Q: The binder covers a patch of a bacterial putative monooxygenase where a helical surface lies beside a strand. It is a nanobody, numbered sequentially rather than by an antibody scheme.

Target: MPLTIIADIRAEAGREDLVHAELAKLVAPTRAEAGCLQYDLHRAHEDGRHFFFYETWEDRDLWQAHMAAPHIASYLAATEGAVASFTVTEMERVA

Starting binder: EVQLVESGGGLVQAGGSLRLSCAASGFTVSDYQMGWYRQAPGKQRVVVASIWNEVMIKYSNSVKGRFTISRDNAKNTVYLQMNSLKPEDTAVYYCAKARKLVLNPGEDDADYWGQGTQVTVSS

Backbone model:
């Protein structure tokens, strides 16, 4: 059963352009991963520090492999101290 | 039933080391974010270390470089190695399972807690 992921990312004030650039670098490598069905980066209209991934994965094991991928490690290193909050919600599509 | 059982606390002199263990049952530790929190007398319970996987490990600034969180998935156990202990590290230490992955988890992000283990660091 496919897994839906919502990743909510908020940049520290003044760090939003860095966070945006580093999040954007994740898109191509993630879409190439096994099991990635959807990986869409969004930026909120009313808060330029607020970013949102809408993701769909074939299963949870493949999503867990993604969370350990080299490009995730690179992102975490490049944005150290620049991300005010990051929350992941796992979901099942019901309609 | 979810259970978290901490062990390894005690009295130690400043500069010493302790290793805390958190044996988990009722769930698989590798499936969730696990954390060590501490509560000093009269203070709120705050996270000191969290682990989701080997890439996503986080420490509070007060313990970075001195404490190491790790896990042994075969034993379903999470550890906190505490080196270069200071009197200000004196607290009850709790193991907790988070409800979901959060970068800087707070007390409200955990859904299950251990009983706590006292760590006392003397001058």
């Amino acid at each position: 059963m496919p897994l839906t992921i919502i990743a909510d990312i908020r940049a520290e004030a003044g760090r939003e352009d860095l966070v945006h650039a580093e999040l954007a670098k994740l898109v191509a490598p993630t879409r190439a991963e096994a099991g990635c069905l959807q990986y869409d980066l969004h930026r909120a209209h009313e808060d330029g520090r607020h970013f949102f991934f809408y993701e769909t994965w074939e299963d949870r094991d493949l999503w867990q492999a993604h969370m350990a991928a080299p490009h995730i490690a690179s992102y975490l290193a490049a944005t150290e101290g620049a991300v005010a909050s990051f929350t992941v919600t796992e979901m099942e599509r019901v309609a | 039933e979810v259970q978290l059982v901490e062990s390894g606390g005690g009295l130690v002199q400043a500069g010493g080391s302790l290793r805390l263990s958190c044996a988990a049952s009722g769930f698989t530790v590798s499936d969730y974010q696990m954390g060590w929190y501490r509560q000093a007398p009269g203070k709120q319970r705050v996270v000191v270390a969290s682990i989701w996987n080997e890439v996503m490990i986080k420490y509070s600034n007060s313990v970075k470089g001195r404490f190491t969180i790790s896990r042994d998935n075969a034993k379903n156990t999470v550890y906190l190695q505490m080196n270069s202990l200071k009197p200000e590290d004196t607290a009850v230490y709790y193991c907790a399972k988070a409800r979901k992955l959060v970068l800087n988890p707070g007390e409200d992000d955990a859904d299950y807690w251990g009983q706590g283990t006292q760590v006392t660091v003397s001058s």

How do they meet?

A: All structures and binding effects here are computed, and none is measured. CDR1 reaches target R60 and Q64, CDR2 covers the helical surface from W63 to L76, and CDR3 pairs backbones with target F86 and V88. Each variant is built on and compared with the best binder so far, the reference, and its mutations carry forward only if it improves on it.

Q: What do T28→S and V102→T do?

A: Computed binding hardly moves, so neither is kept. Binder position 28 has no lasting contact either way. At 102, valine only grazes target F86 and T87, while threonine hydrogen-bonds to the F86 backbone and to T87, without a net gain for the pair.

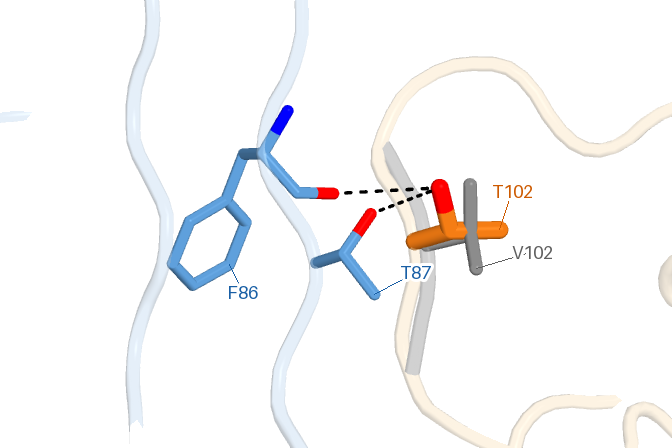
V102→T beside target F86 and T87, with the old side chain gray, the new one orange and target residues blue. These views use one predicted model apiece and draw its polar contacts as dashes; the text counts only contacts that most of the models share.

Q: And N53→D, V55→I and M56→F?

A: This variant is predicted to bind much more weakly. Binder I55 retains valine's contacts and F56 adds target I72, but D53 loses the hydrogen bond to target M67's backbone. Aspartate lacks asparagine's amide donor, which may explain part of the loss.

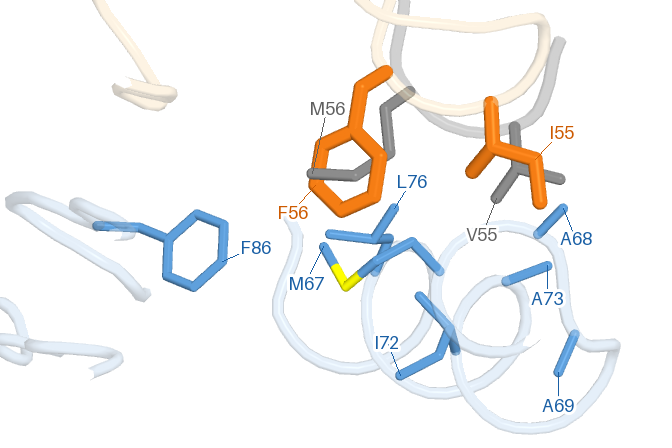
V55→I and M56→F near target M67, A68, I72 and L76.

Q: What about D31→E with L101→F?

A: The predicted effect is neutral. Binder E31 keeps a backbone hydrogen bond to target R60 but loses the salt bridge. F101, like leucine, lies against target F86 and V88 with its backbone pairing intact, so a ring appears to fit.

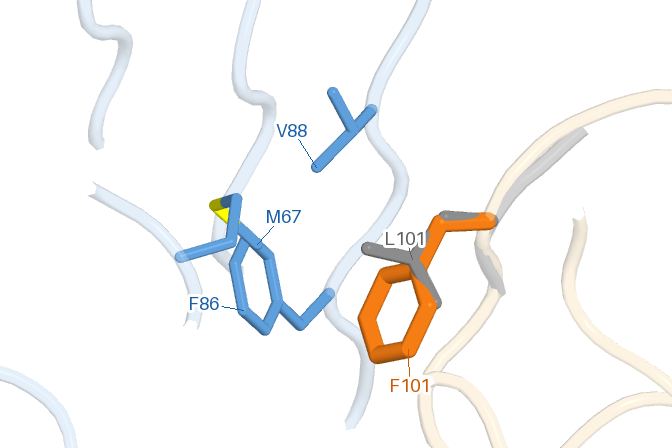
L101→F beside target M67, F86 and V88.

Q: How do M56→Y and V102→W fare?

A: Computed binding goes down sharply, and the binder cannot be placed reliably. Its M56 had nestled among target M67, L76 and F86, while V102 skimmed the strand. Either bulky ring might crowd the interface.

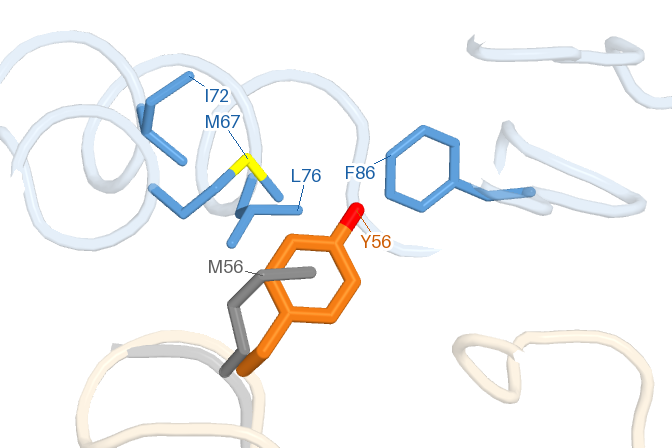
M56→Y with target M67, I72, L76 and F86.

Q: What follows from W52→F and K100→E?

A: They are predicted to strengthen binding, and both enter the reference. Binder F52 touches target M67 as well as tryptophan's partner W63. E100 stays against target T87 and adds a hydrogen bond to T89, while binder V102 and L103 gain contact with target T87 and S85, respectively. The smaller ring, the new bond or both could be responsible.

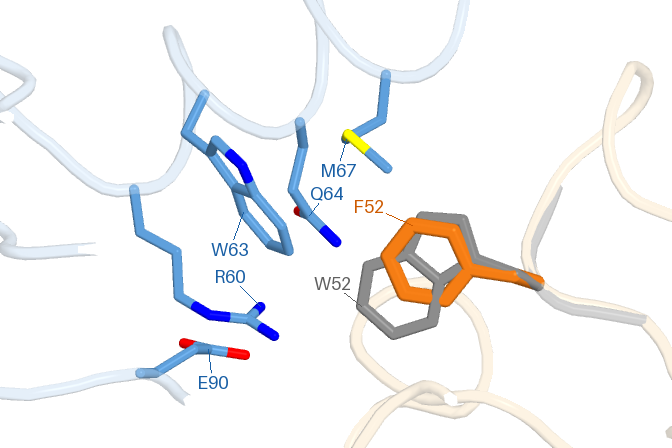
W52→F near target W63, Q64 and M67.

Q: And S30→T, D31→F and N53→D?

A: The predicted effect is strongly negative, with no dependable model of the complex. The original residues made polar bonds to target Q64, R60 and M67. D53 recurs from an earlier large loss, making it a suspect, though F31 also removes a charge that suited target R60.

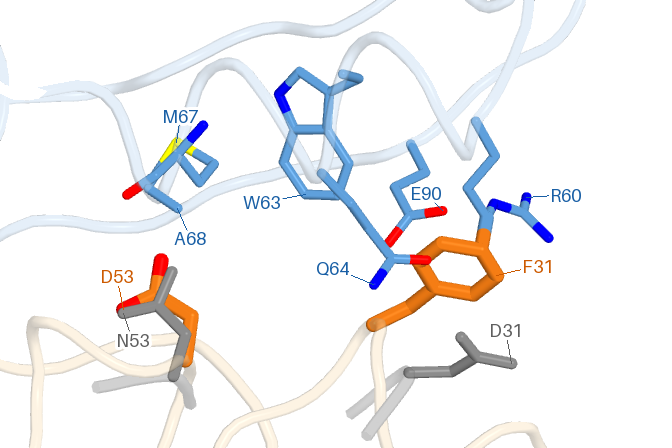
D31→F and N53→D near target R60, Q64 and M67.

Q: What about F52→I, N53→L and E100→D?

A: Computed binding falls a long way. Binder I52 leaves target W63 and M67, L53 touches M67 without bonding to its backbone, and the shorter D100 meets target T89 without a hydrogen bond. Binder S30, V55 and M56 also lose contacts, suggesting a wider shift along the helices.

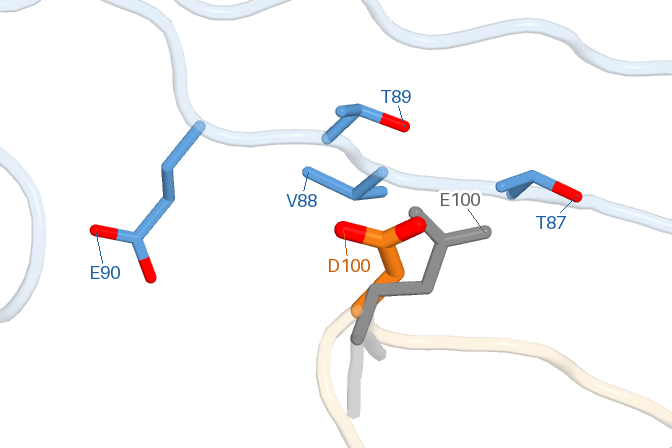
E100→D beside target T87 and T89.

Q: What happens with V55→I and K58→R?

A: The variant is predicted to bind more tightly and becomes the reference. Valine reached target A68 and A73; isoleucine, one carbon larger, also reaches I72 and L76. Binder position 58 makes no steady contact, so fuller hydrophobic packing at 55 is the likelier cause, though it is not isolated. Binder V102 eases away from target T87.

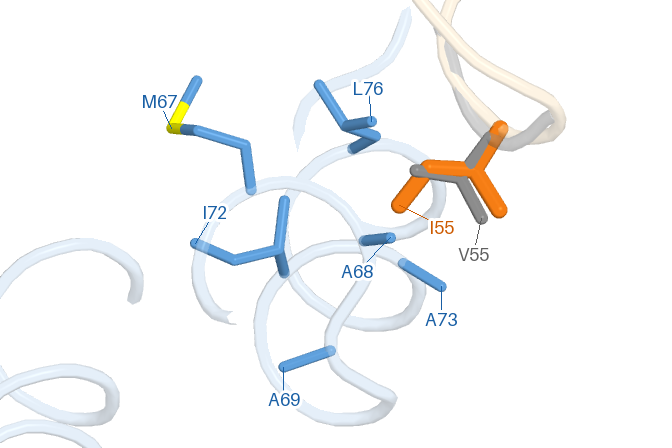
V55→I among target A68, I72, A73 and L76.

Q: And N53→F with E54→L?

A: They are predicted to weaken binding greatly, leaving the binder's placement uncertain. Its E54 had no persistent contact, whereas N53 bonded to target M67's backbone, which a phenylalanine side chain cannot do.

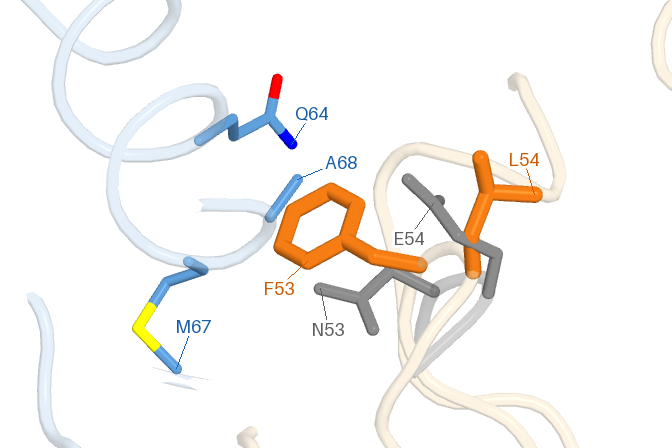
N53→F and E54→L near target Q64, M67 and A68.

Q: How about I55→Q and L103→T?

A: Computed binding drops steeply. Binder Q55 hydrogen-bonds to target A68's backbone but gives up I72, A73 and L76. T103 gains a bond to target F86's backbone but loses V83. The new polar bonds apparently cannot replace the hydrophobic contacts.

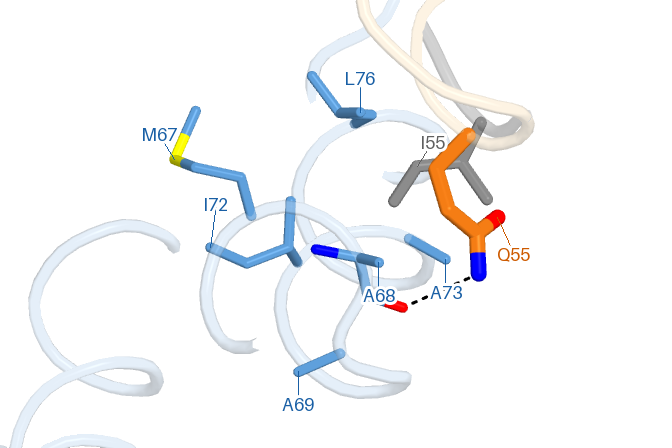
I55→Q among target A68, I72, A73 and L76.

Q: What do S30→Q and L103→V do?

A: Their predicted effect is large and negative. Binder position 30 loses its backbone hydrogen bond to target Q64. V103 still pairs with target F86 but no longer touches V83 or S85, probably because valine is too short.

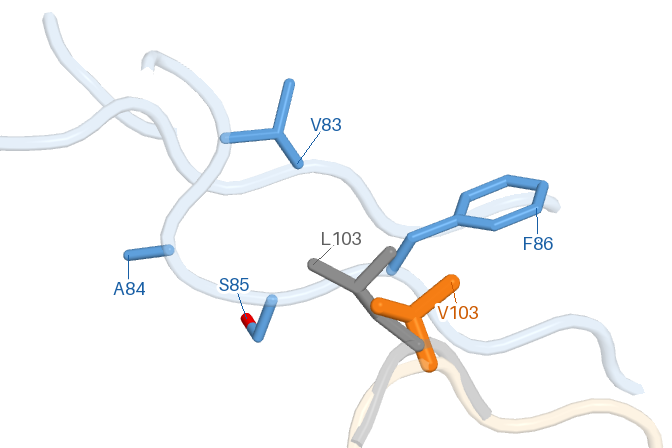
L103→V beside target V83, S85 and F86.

Q: And N53→L with L103→I?

A: Much weaker binding is predicted, with no trustworthy structure to explain it. Binder L53 cannot donate asparagine's hydrogen bond, and isoleucine's earlier branch may fit poorly where L103 met target V83, S85 and F86.

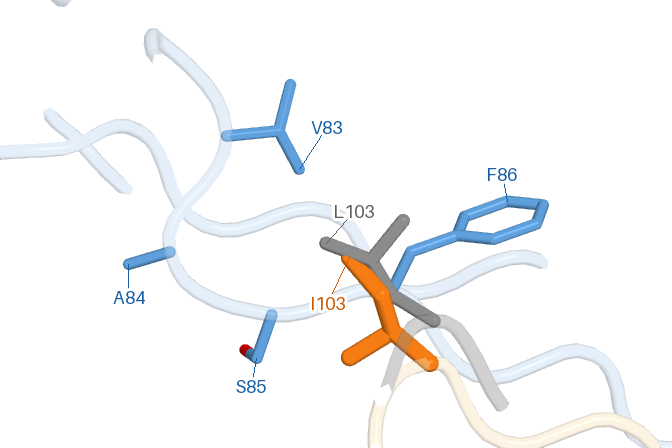
L103→I beside target V83, S85 and F86.

Q: What about A98→P, V102→T and A110→V?

A: Computed binding goes up, and all three join the reference. Binder T102 again replaces a glancing contact with hydrogen bonds to target F86 and T87, while positions 98 and 110 have no stable contacts before or after. Since V102→T brought no gain alongside T28→S, those bonds alone may not explain this result. Proline might stiffen CDR3.

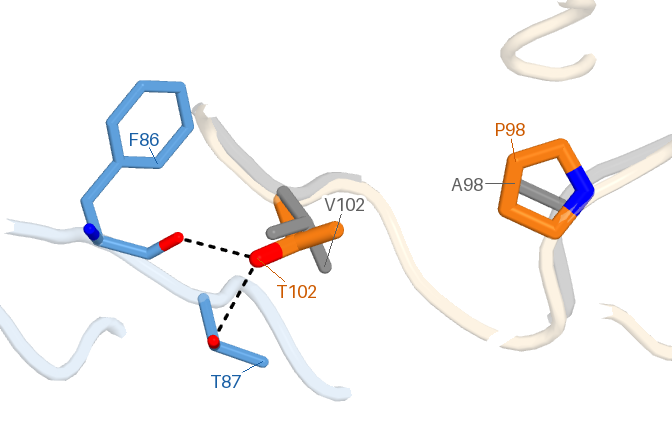
V102→T and A98→P with target F86 and T87.

Q: How do F52→V and T102→M fare?

A: They are predicted to weaken binding. Binder V52 falls short of target W63 and M67, and M102 rests on target T87 without threonine's hydrogen bonds. Either loss could matter.

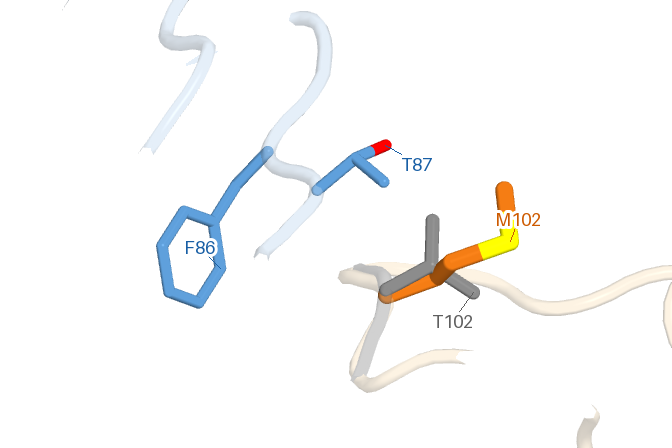
T102→M beside target F86 and T87.

Q: And N53→S with T102→V?

A: Computed binding goes down heavily. Binder S53 only brushes target M67, perhaps too short to bond to its backbone. V102 touches target T87 but has no hydroxyl for hydrogen bonding, and binder I55 slips off target L76.

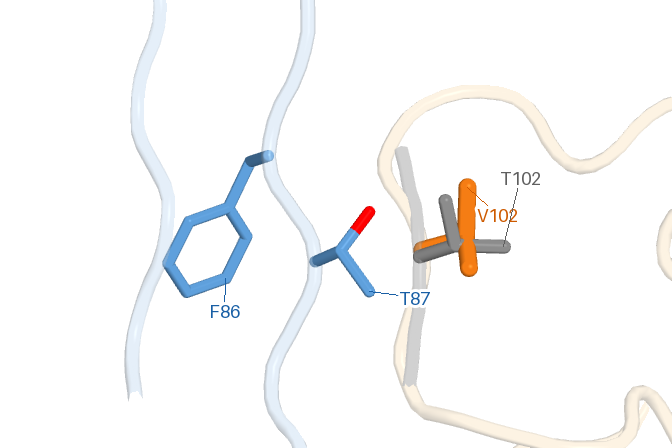
T102→V beside target F86 and T87.

Q: What comes of S30→N and F52→H?

A: The predicted effect is negative. Binder N30 loses the backbone bond to target Q64. H52 hydrogen-bonds to Q64 but abandons target W63 and M67, which seem to suit a less polar ring.

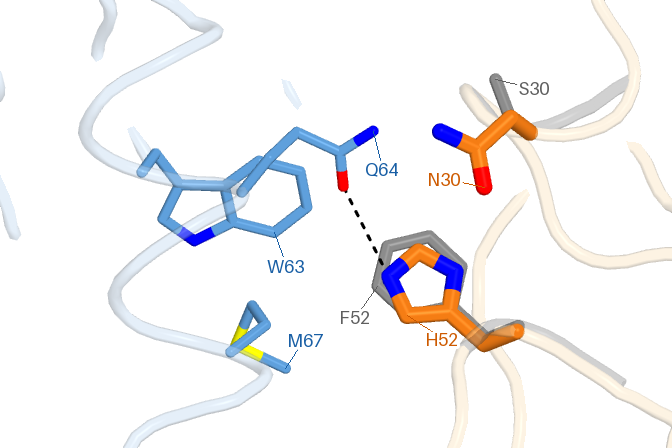
F52→H and S30→N near target W63, Q64 and M67.

Q: What about F52→I and I55→V?

A: This variant is predicted to bind far more weakly. Binder I52 holds no steady contact, and V55 retains target A68 and A73 but loses I72 and L76. Added packing of binder T102 on target T87 apparently cannot offset the thinner coverage of the helices.

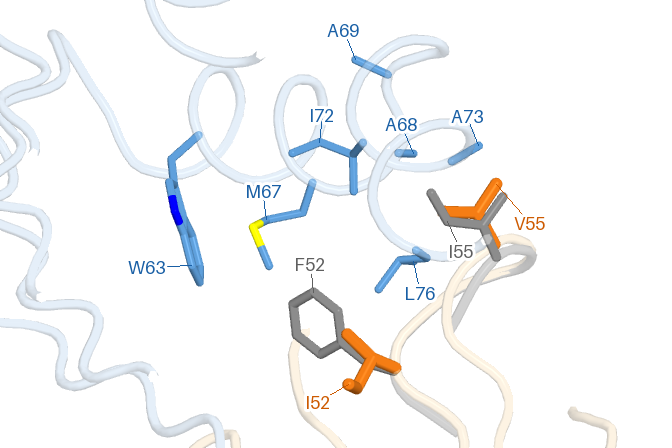
I55→V and F52→I near target W63, M67, I72 and L76.

Q: Which design is best overall?

A: The one carrying W52→F, V55→I, K58→R, A98→P, K100→E, V102→T and A110→V. It is predicted to bind much more tightly than the start, with a confidently modelled interface.

Its sequence: EVQLVESGGGLVQAGGSLRLSCAASGFTVSDYQMGWYRQAPGKQRVVVASIFNEIMIRYSNSVKGRFTISRDNAKNTVYLQMNSLKPEDTAVYYCAKPRELTLNPGEDDVDYWGQGTQVTVSS

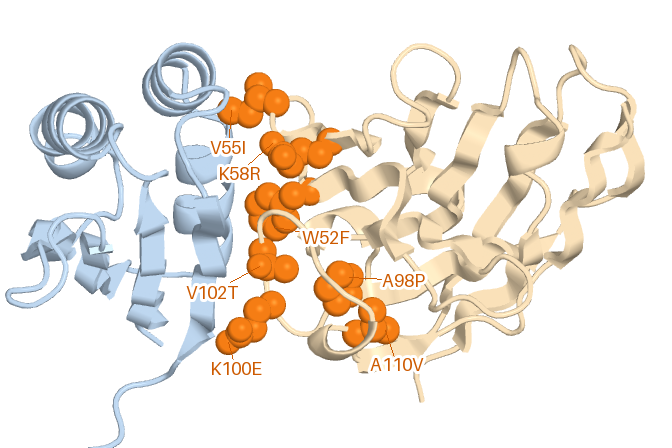
The final complex, with the target pale blue, the binder pale orange and side chains that differ from the start as orange spheres.

Q: So what does this target want from a binder?

A: Mutations always came in groups, so individual preferences are inferences. On the helices, the predictions favor binder phenylalanine at 52 against target W63 and M67, isoleucine at 55 reaching target I72 and L76, and flexible methionine at 56. They also favor asparagine at 53, bonded to target M67's backbone; every variant replacing it lost much computed binding. Binder S30 and D31 add backbone bonds to target Q64 and R60.

Along the strand, they favor binder leucines at 101 and 103, pairing backbones with target V88 and F86, although 101 appears to tolerate phenylalanine. Binder E100 and T102 supply hydrogen bonds to target T89, T87 and F86.

They disfavor binders with aliphatic residues or histidine at 52, smaller or polar residues at 55, aromatic rings at 56, larger residues at 30, or beta-branched residues at 103, and they discourage trading hydrophobic contact for an extra hydrogen bond.